Client: What is the target?

Consultant: It is a helix-turn-helix XRE transcriptional regulator from Caudoviricetes, possibly just one domain of the protein.

Client: The target sequence is: MRYESNGLNVRVRRMMQATGITQMDLAERAGMTQGGIGHIVTGRTKMVGAEVIFKLADALECDAKWLATGEE

The starting binder, a nanobody numbered sequentially along its chain, is: QVQLQESGGGLVQAGGSLRLSCAASGSTDSISTTGWYRQAPGKEREFVAAITSRGTINYADSVKGRFTISRDNAKNTVYLQMNSLKPEDTAVYYCAVNLDRRGLDQYWGQGTQVTVSS

The predicted pose of the binder on its target:
């Protein structure tokens, strides 16, 4: 399953601000490159897979459904 | 509701150490992240360190290796051990908590002054 990255960038930045994690540390913890994280954070990446959502949510320690959709 | 009380600030010479405390009271079971921030005169508040409910710790690059954040869950208190202090560390230090896993509900302490003389 794939998700549009619109809105995801805002929620990822919010969790980065709340936890203090850097893009470099987020990339490491999510098993992604810094460039890949940068493209997600900016919304440049148009589609993300479900595994990316779960990796990000785990690294950001947030709810995966909310991260993916903005919904509870 | 959550109330935060910082303590441990003061005047110290460069190279010295201080330990700040952030004691939380109220509905503390919902705290997802406790963080330390600082604000120097004429500057914007900046992130210093944070510890999450899972125990994950993040530091600003400017303090890595000098500052250590830790938590005592029995006392609902988070500490910031500040070693090798420099004049540029002079600021009001604030603790803040986020109450949910979305970073939406944030509560702040009143701050404690740290002054590092050269």
């Amino acid at each position: 399953m794939r998700y549009e990255s619109n809105g995801l960038n805002v929620r990822v930045r919010r969790m980065m601000q709340a936890t203090g994690i850097t893009q470099m540390d987020l990339a490491e913890r999510a098993g992604m490159t810094q460039g890949g994280i940068g493209h997600i954070v900016t919304g440049r990446t148009k589609m993300v897979g479900a595994e990316v959502i779960f990796k990000l949510a785990d690294a950001l320690e947030c709810d995966a459904k909310w991260l993916a959709t903005g919904e509870e | 509701q959550v109330q935060l009380q910082e303590s441990g600030g003061g005047l110290v010479q460069a190279g010295g150490s201080l330990r700040l405390s952030c004691a939380a009271s109220g509905s503390t079971d919902s705290i997802s992240t406790t963080g330390w921030y600082r604000q120097a005169p004429g500057k914007e508040r900046e992130f210093v360190a944070a510890i999450t409910s899972r125990g994950t710790i993040n530091y600003a690059d400017s303090v890595k290796g000098r500052f250590t954040i830790s938590r005592d869950n029995a006392k609902n208190t988070v500490y910031l051990q500040m070693n090798s202090l420099k004049p540029e560390d002079t600021a009001v230090y604030y603790c803040a908590v986020n109450l949910d896993r979305r970073g939406l509900d944030q509560y702040w302490g009143q701050g404690t002054q740290v002054t590092v003389s050269s």

Where does it sit?

Consultant: On the target's helical stretch from Arg14 to Thr19, the loop at Gly20 and Ile21, and the segment from Asp58 to Asp63, with Arg29, Trp66 and Glu72 also involved. Every structure and outcome here comes from comparing computed interfaces, and nothing is measured.

Client: Binder Thr33, in CDR1, only grazes target Ala18 and Thr19. Would T33L likely compromise the hold on the target?

Consultant: Unlikely; the predicted hold tightens, and this mutant becomes the running best. Leucine rests against both residues, while binder framework residues Tyr37 and Phe47 gain contact with target Ala18. A longer nonpolar side chain probably suits the methyl groups exposed there.

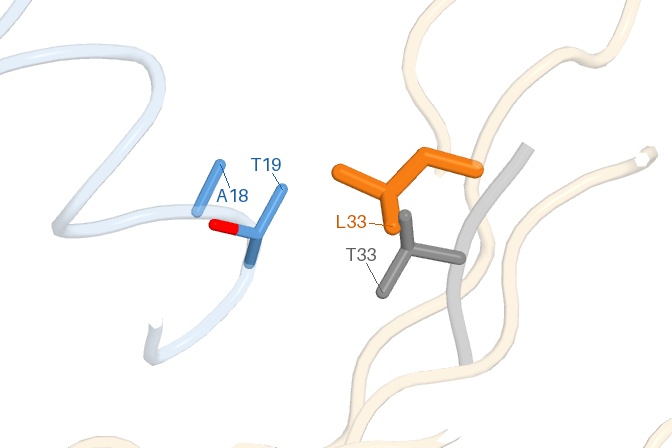
T33L beside target Ala18 and Thr19, with the old side chain gray, the new one orange and target residues blue. Each close-up shows one of several predicted models, with close polar atoms joined by dashes; some don't hold up in repeat predictions, and the text doesn't count them.

Client: Binder Arg54, in CDR2, forms a salt bridge with target Asp58 and lies against Glu61. Does R54Y weaken the interaction?

Consultant: Yes, it is predicted to, so arginine stays. Tyrosine loses the salt bridge and only brushes target Glu61. This acidic patch apparently prefers a positive charge.

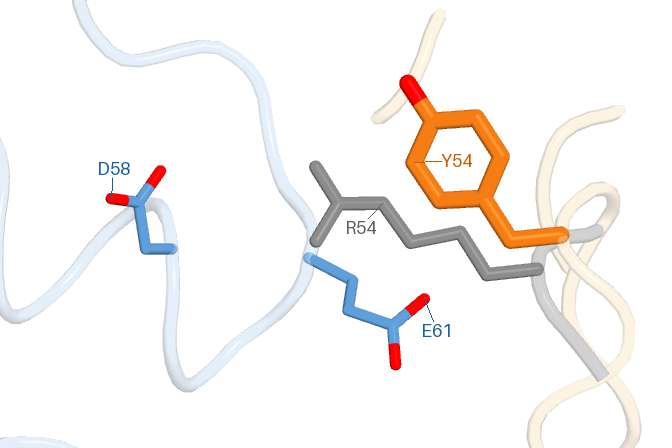
R54Y with target Asp58 and Glu61.

Client: Binder Arg101, in CDR3, lies along target Cys62 and Asp63, hydrogen bonding to their backbone. I claim the R101H mutant and the running best bind about equally. True or false?

Consultant: True, as modelled, and the running best is unchanged. Yet histidine keeps no lasting contact with the target. The contacts don't explain why so much can go at so little cost.

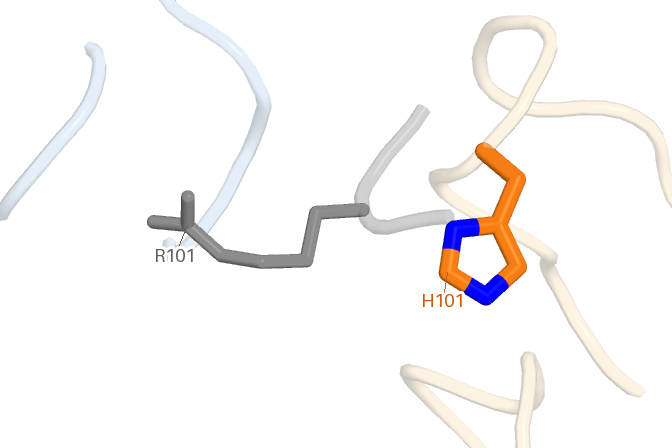
R101H, with the old binder laid onto the new pose and no target residue close enough to draw.

Client: Binder Leu104, also in CDR3, leans on target Trp66. Would L104T likely loosen the hold?

Consultant: Unlikely; the computed hold tightens, making this the running best. Threonine hydrogen bonds to target Trp66. A small polar side chain may serve better than a greasy one because the tryptophan ring offers an NH as a partner.

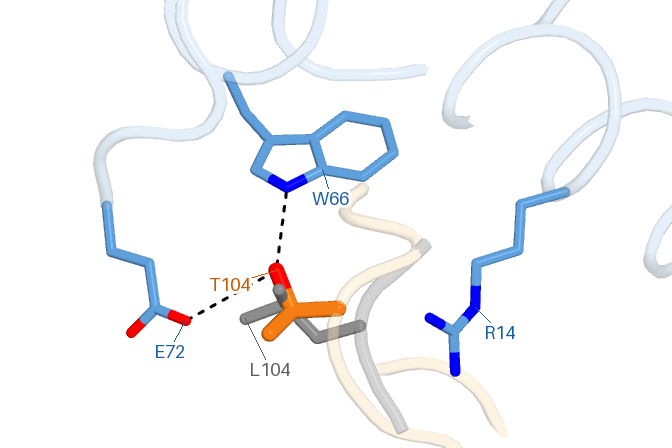
L104T among target Arg14, Trp66 and Glu72.

Client: Binder Leu33 covers target Ala18 and Thr19, and binder Arg101 follows Cys62 and Asp63. Does L33T/R101K weaken the interaction?

Consultant: Yes, the prediction is weaker, and neither replacement is kept. Threonine hardly reaches its neighbors, binder Tyr37 loses target Ala18, and lysine gives up the backbone hydrogen bonds. The earlier single replacements suggest position 33 matters more, though lysine is not tested alone.

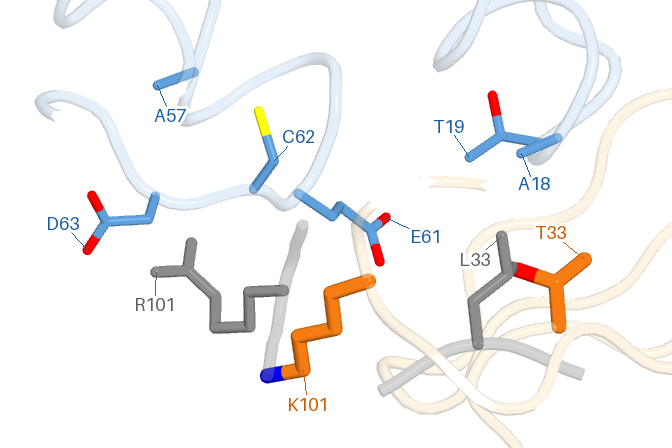
L33T/R101K with target Ala18, Thr19, Glu61, Cys62 and Asp63.

Client: Binder Thr52, in CDR2, touches target Glu61 and hydrogen bonds to it. True or false: the T52H mutant binds about as well as the running best?

Consultant: False; predicted binding is far worse, so it is dropped. Histidine still touches target Glu61, but bonds to its backbone instead. A rigid ring may fit poorly here, although that modest shift hardly accounts for so large a loss.

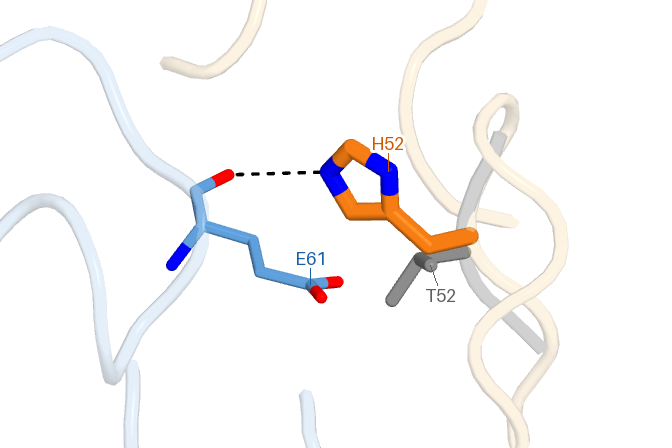
T52H next to target Glu61.

Client: Binder Gly103, in CDR3, skims target Arg14, Met15 and Trp66. Would G103M likely compromise the hold?

Consultant: Yes, severely in the model, and glycine stays. Methionine reaches target Met15 and Ala18, but binder Tyr37 loses its packing with Ala18, and binder Arg101 its hydrogen bond to Cys62. The loop may need glycine's small size or backbone freedom.

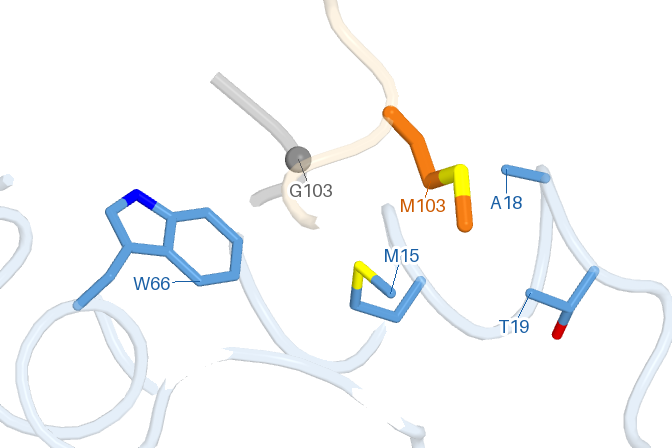
G103M among target Met15, Ala18, Thr19 and Trp66.

Client: Binder Arg102, in CDR3, rests against target Trp66 and Glu72. Does R102T weaken the interaction?

Consultant: No, the predicted interaction is essentially unaffected, and the running best stands. Threonine touches the same residues, suggesting that neither length nor positive charge is essential here.

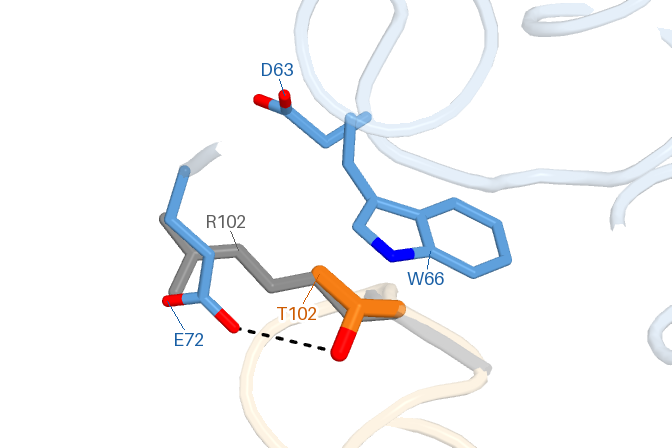
R102T with target Asp63, Trp66 and Glu72.

Client: Take that same binder Arg102 together with Gly103, which lies lightly over target Arg14, Met15 and Trp66. I claim R102K/G103K binds about as well as the running best. Does it?

Consultant: No, it is expected to bind far worse and is discarded. Both lysines reach target Glu72, but binder Thr104 loses its hydrogen bond to Trp66. Losing glycine is the likelier cause, given the single replacements, though this pair cannot prove it.

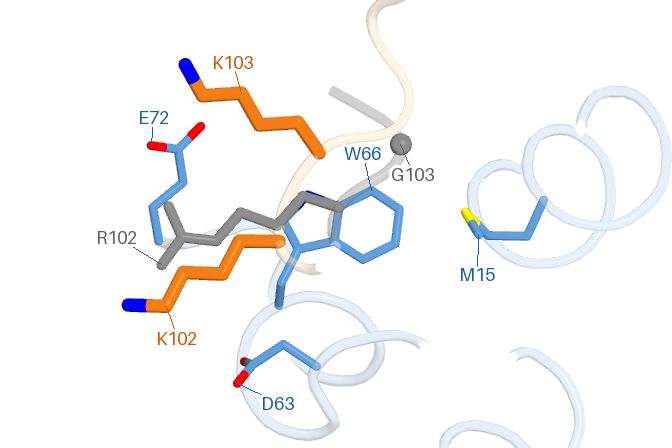
R102K/G103K with target Met15, Asp63, Trp66 and Glu72.

Client: Would R101Y/G103V likely compromise the hold? It replaces that glycine along with the binder arginine bonded to target Cys62 and Asp63.

Consultant: Yes, the predicted hold is much poorer, so both are dropped. Tyrosine keeps most of arginine's contacts, and valine presses against target Arg14, Met15 and Trp66. Again binder Thr104 loses its hydrogen bond. A side chain at 103 plausibly disturbs the loop, but tyrosine may share the blame.

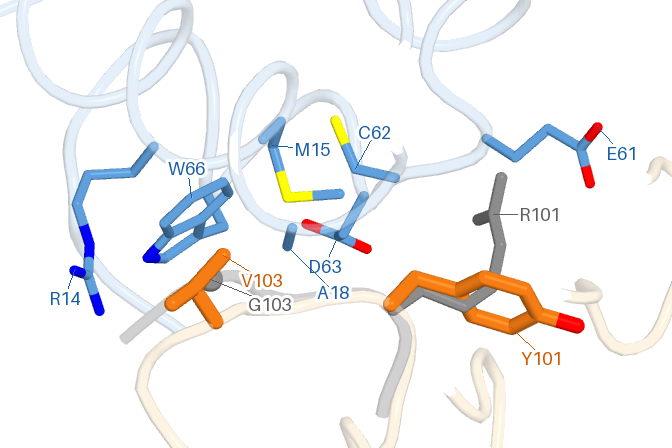
R101Y/G103V with target Arg14, Met15, Cys62, Asp63 and Trp66.

Client: Binder Leu33 sits against target Ala18 and Thr19. Does L33Y weaken the interaction?

Consultant: Yes, greatly, by prediction, and leucine stays. Tyrosine keeps those neighbors and adds target Met15, but the hydrogen bond from binder Thr104 to target Trp66 disappears. The ring is probably too bulky to let the rest of the interface settle.

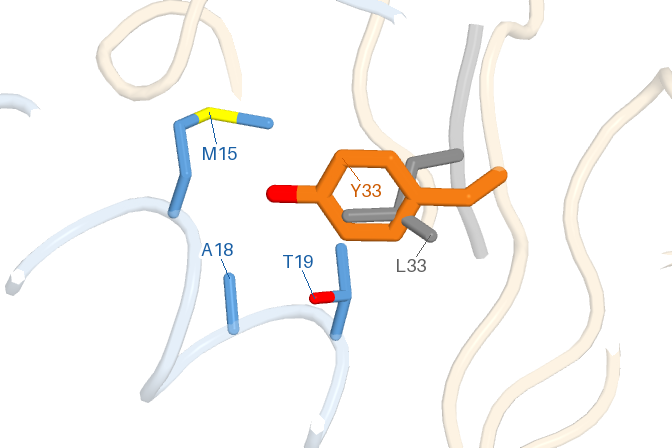
L33Y beside target Met15, Ala18 and Thr19.

Client: Binder Thr52 hydrogen bonds to target Glu61, while its CDR2 neighbor Ser53 has no regular partner. True or false: T52M/S53W and the running best bind about equally?

Consultant: False; the mutant is predicted to bind better and becomes the running best. Methionine gives up the hydrogen bond but nestles among target Thr19, Ile21, Leu60 and Glu61. The backbones of binder Trp53 and Arg54 now bond to target Glu61. A flexible nonpolar chain may fill space that threonine and histidine miss, but neither replacement can be credited alone.

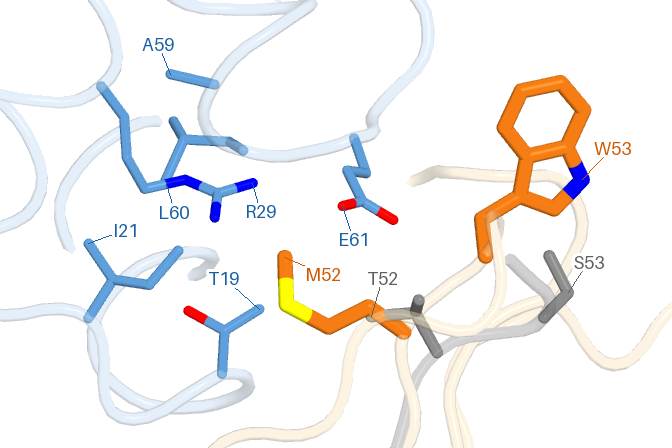
T52M/S53W with target Thr19, Ile21, Leu60 and Glu61.

Client: Binder Trp53 makes that backbone bond to target Glu61, and binder Asn98, in CDR3, just brushes Met15 and Ala18. Would W53T/N98I likely compromise the hold?

Consultant: Yes, the modelled hold loosens, and the running best remains. Isoleucine settles against target Met15, but Thr53 loses steady contact, and binder Met52 slips off target Thr19 and Ile21. Tryptophan may help position CDR2, or isoleucine may shift the binder.

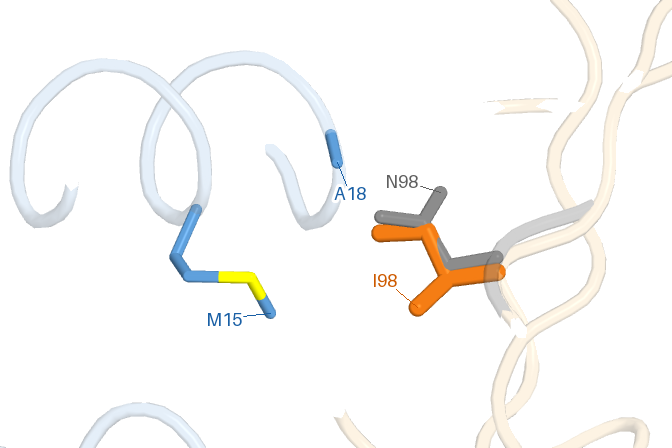
N98I beside target Met15 and Ala18.

Client: Binder Asn58, in CDR2, hydrogen bonds to the backbone of target Thr19 and Gly20, and binder Trp53 to Glu61. Does W53K/N58I weaken the interaction?

Consultant: Yes, the computed result is far worse, and it is rejected. The binder has no reliable placement, so new contacts cannot be described. Isoleucine's side chain cannot make asparagine's hydrogen bonds, which might matter, but the tryptophan goes too.

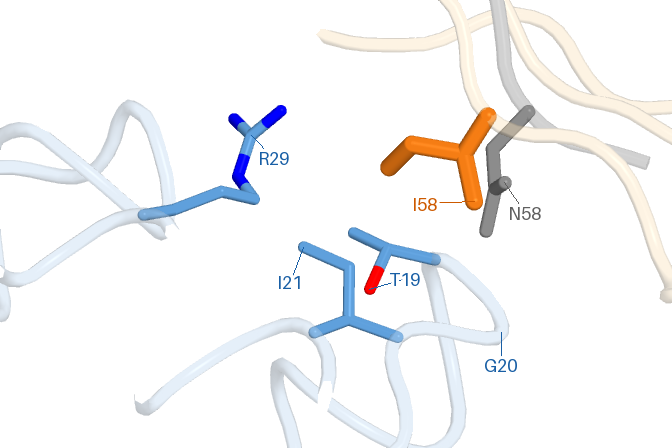
N58I with target Thr19, Gly20, Ile21 and Arg29.

Client: Binder Leu33 contacts target Ala18 and Thr19, and binder Arg102 contacts Trp66 and Glu72. I claim L33I/R102H binds about as well as the running best. True or false?

Consultant: False; predicted binding is worse, so it is not kept. Both new residues retain those partners, but binder Tyr37 and Phe47 lose target Ala18. Isoleucine branches near the backbone, like threonine, and may fit less well than leucine, though histidine's share is unknown.

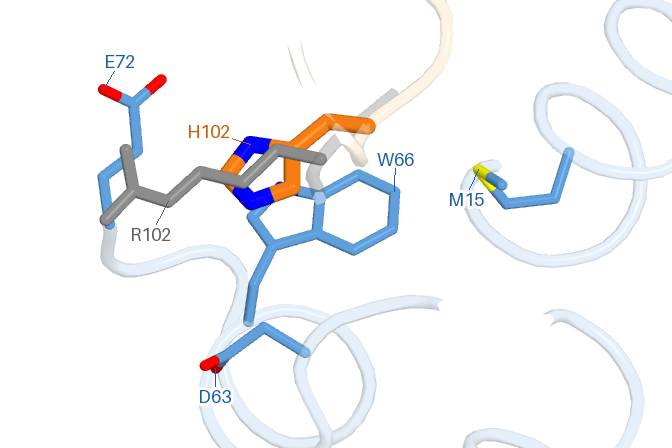
R102H with target Met15, Asp63, Trp66 and Glu72.

Client: Binder Asp100, in CDR3, grazes target Asp63, and binder Arg102 still lies against Trp66 and Glu72. Would D100N/R102E likely compromise the hold?

Consultant: Unlikely; the predicted hold stays about the same, and the running best is retained. Asparagine remains marginal, while glutamate keeps arginine's partners despite the like charge of target Glu72. Charge seems to matter little here, unless the replacements offset each other.

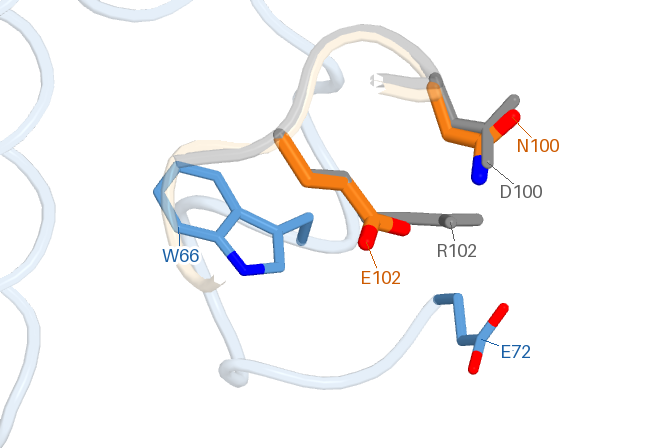
D100N/R102E with target Trp66 and Glu72.

Client: Which design is best overall?

Consultant: The one carrying T33L/T52M/S53W/L104T, which has a confidently modelled interface and is predicted to bind far better than the start. Its sequence is: QVQLQESGGGLVQAGGSLRLSCAASGSTDSISLTGWYRQAPGKEREFVAAIMWRGTINYADSVKGRFTISRDNAKNTVYLQMNSLKPEDTAVYYCAVNLDRRGTDQYWGQGTQVTVSS

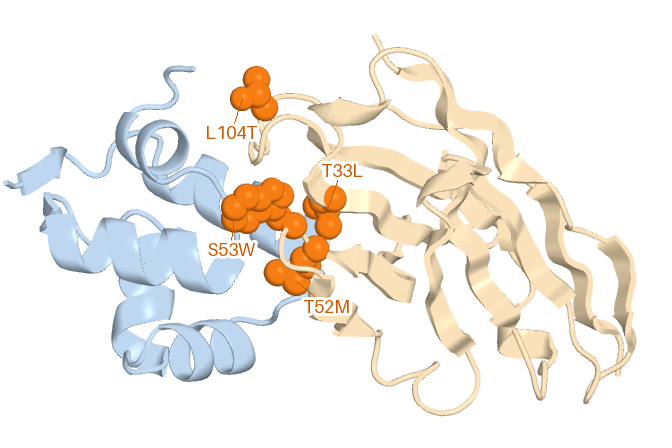
The final complex, with the target pale blue, the binder pale orange and side chains that differ from the start as orange spheres.

Client: What does this target want from a binder?

Consultant: The predictions favor nonpolar cover for target Ala18 and Thr19, from binder Leu33 supported by Tyr37 and Phe47. In CDR2 they favor flexible Met52, paired with Trp53, reaching toward target Ile21 and Leu60, and positive Arg54 facing Asp58. Polar Thr56 and Asn58 of the binder bond to target Glu61 and the Thr19 and Gly20 backbone respectively, though neither is tested alone.

In CDR3 they favor glycine at 103 and a small hydrogen-bonding threonine at 104 for target Trp66, while binder positions 101 and 102 look more tolerant. They argue against tyrosine at 33 or 54, histidine at 52, a side chain at 103 and, less certainly, isoleucine at 33. Extra contact at one position seems to help only when the rest of the interface stays well seated.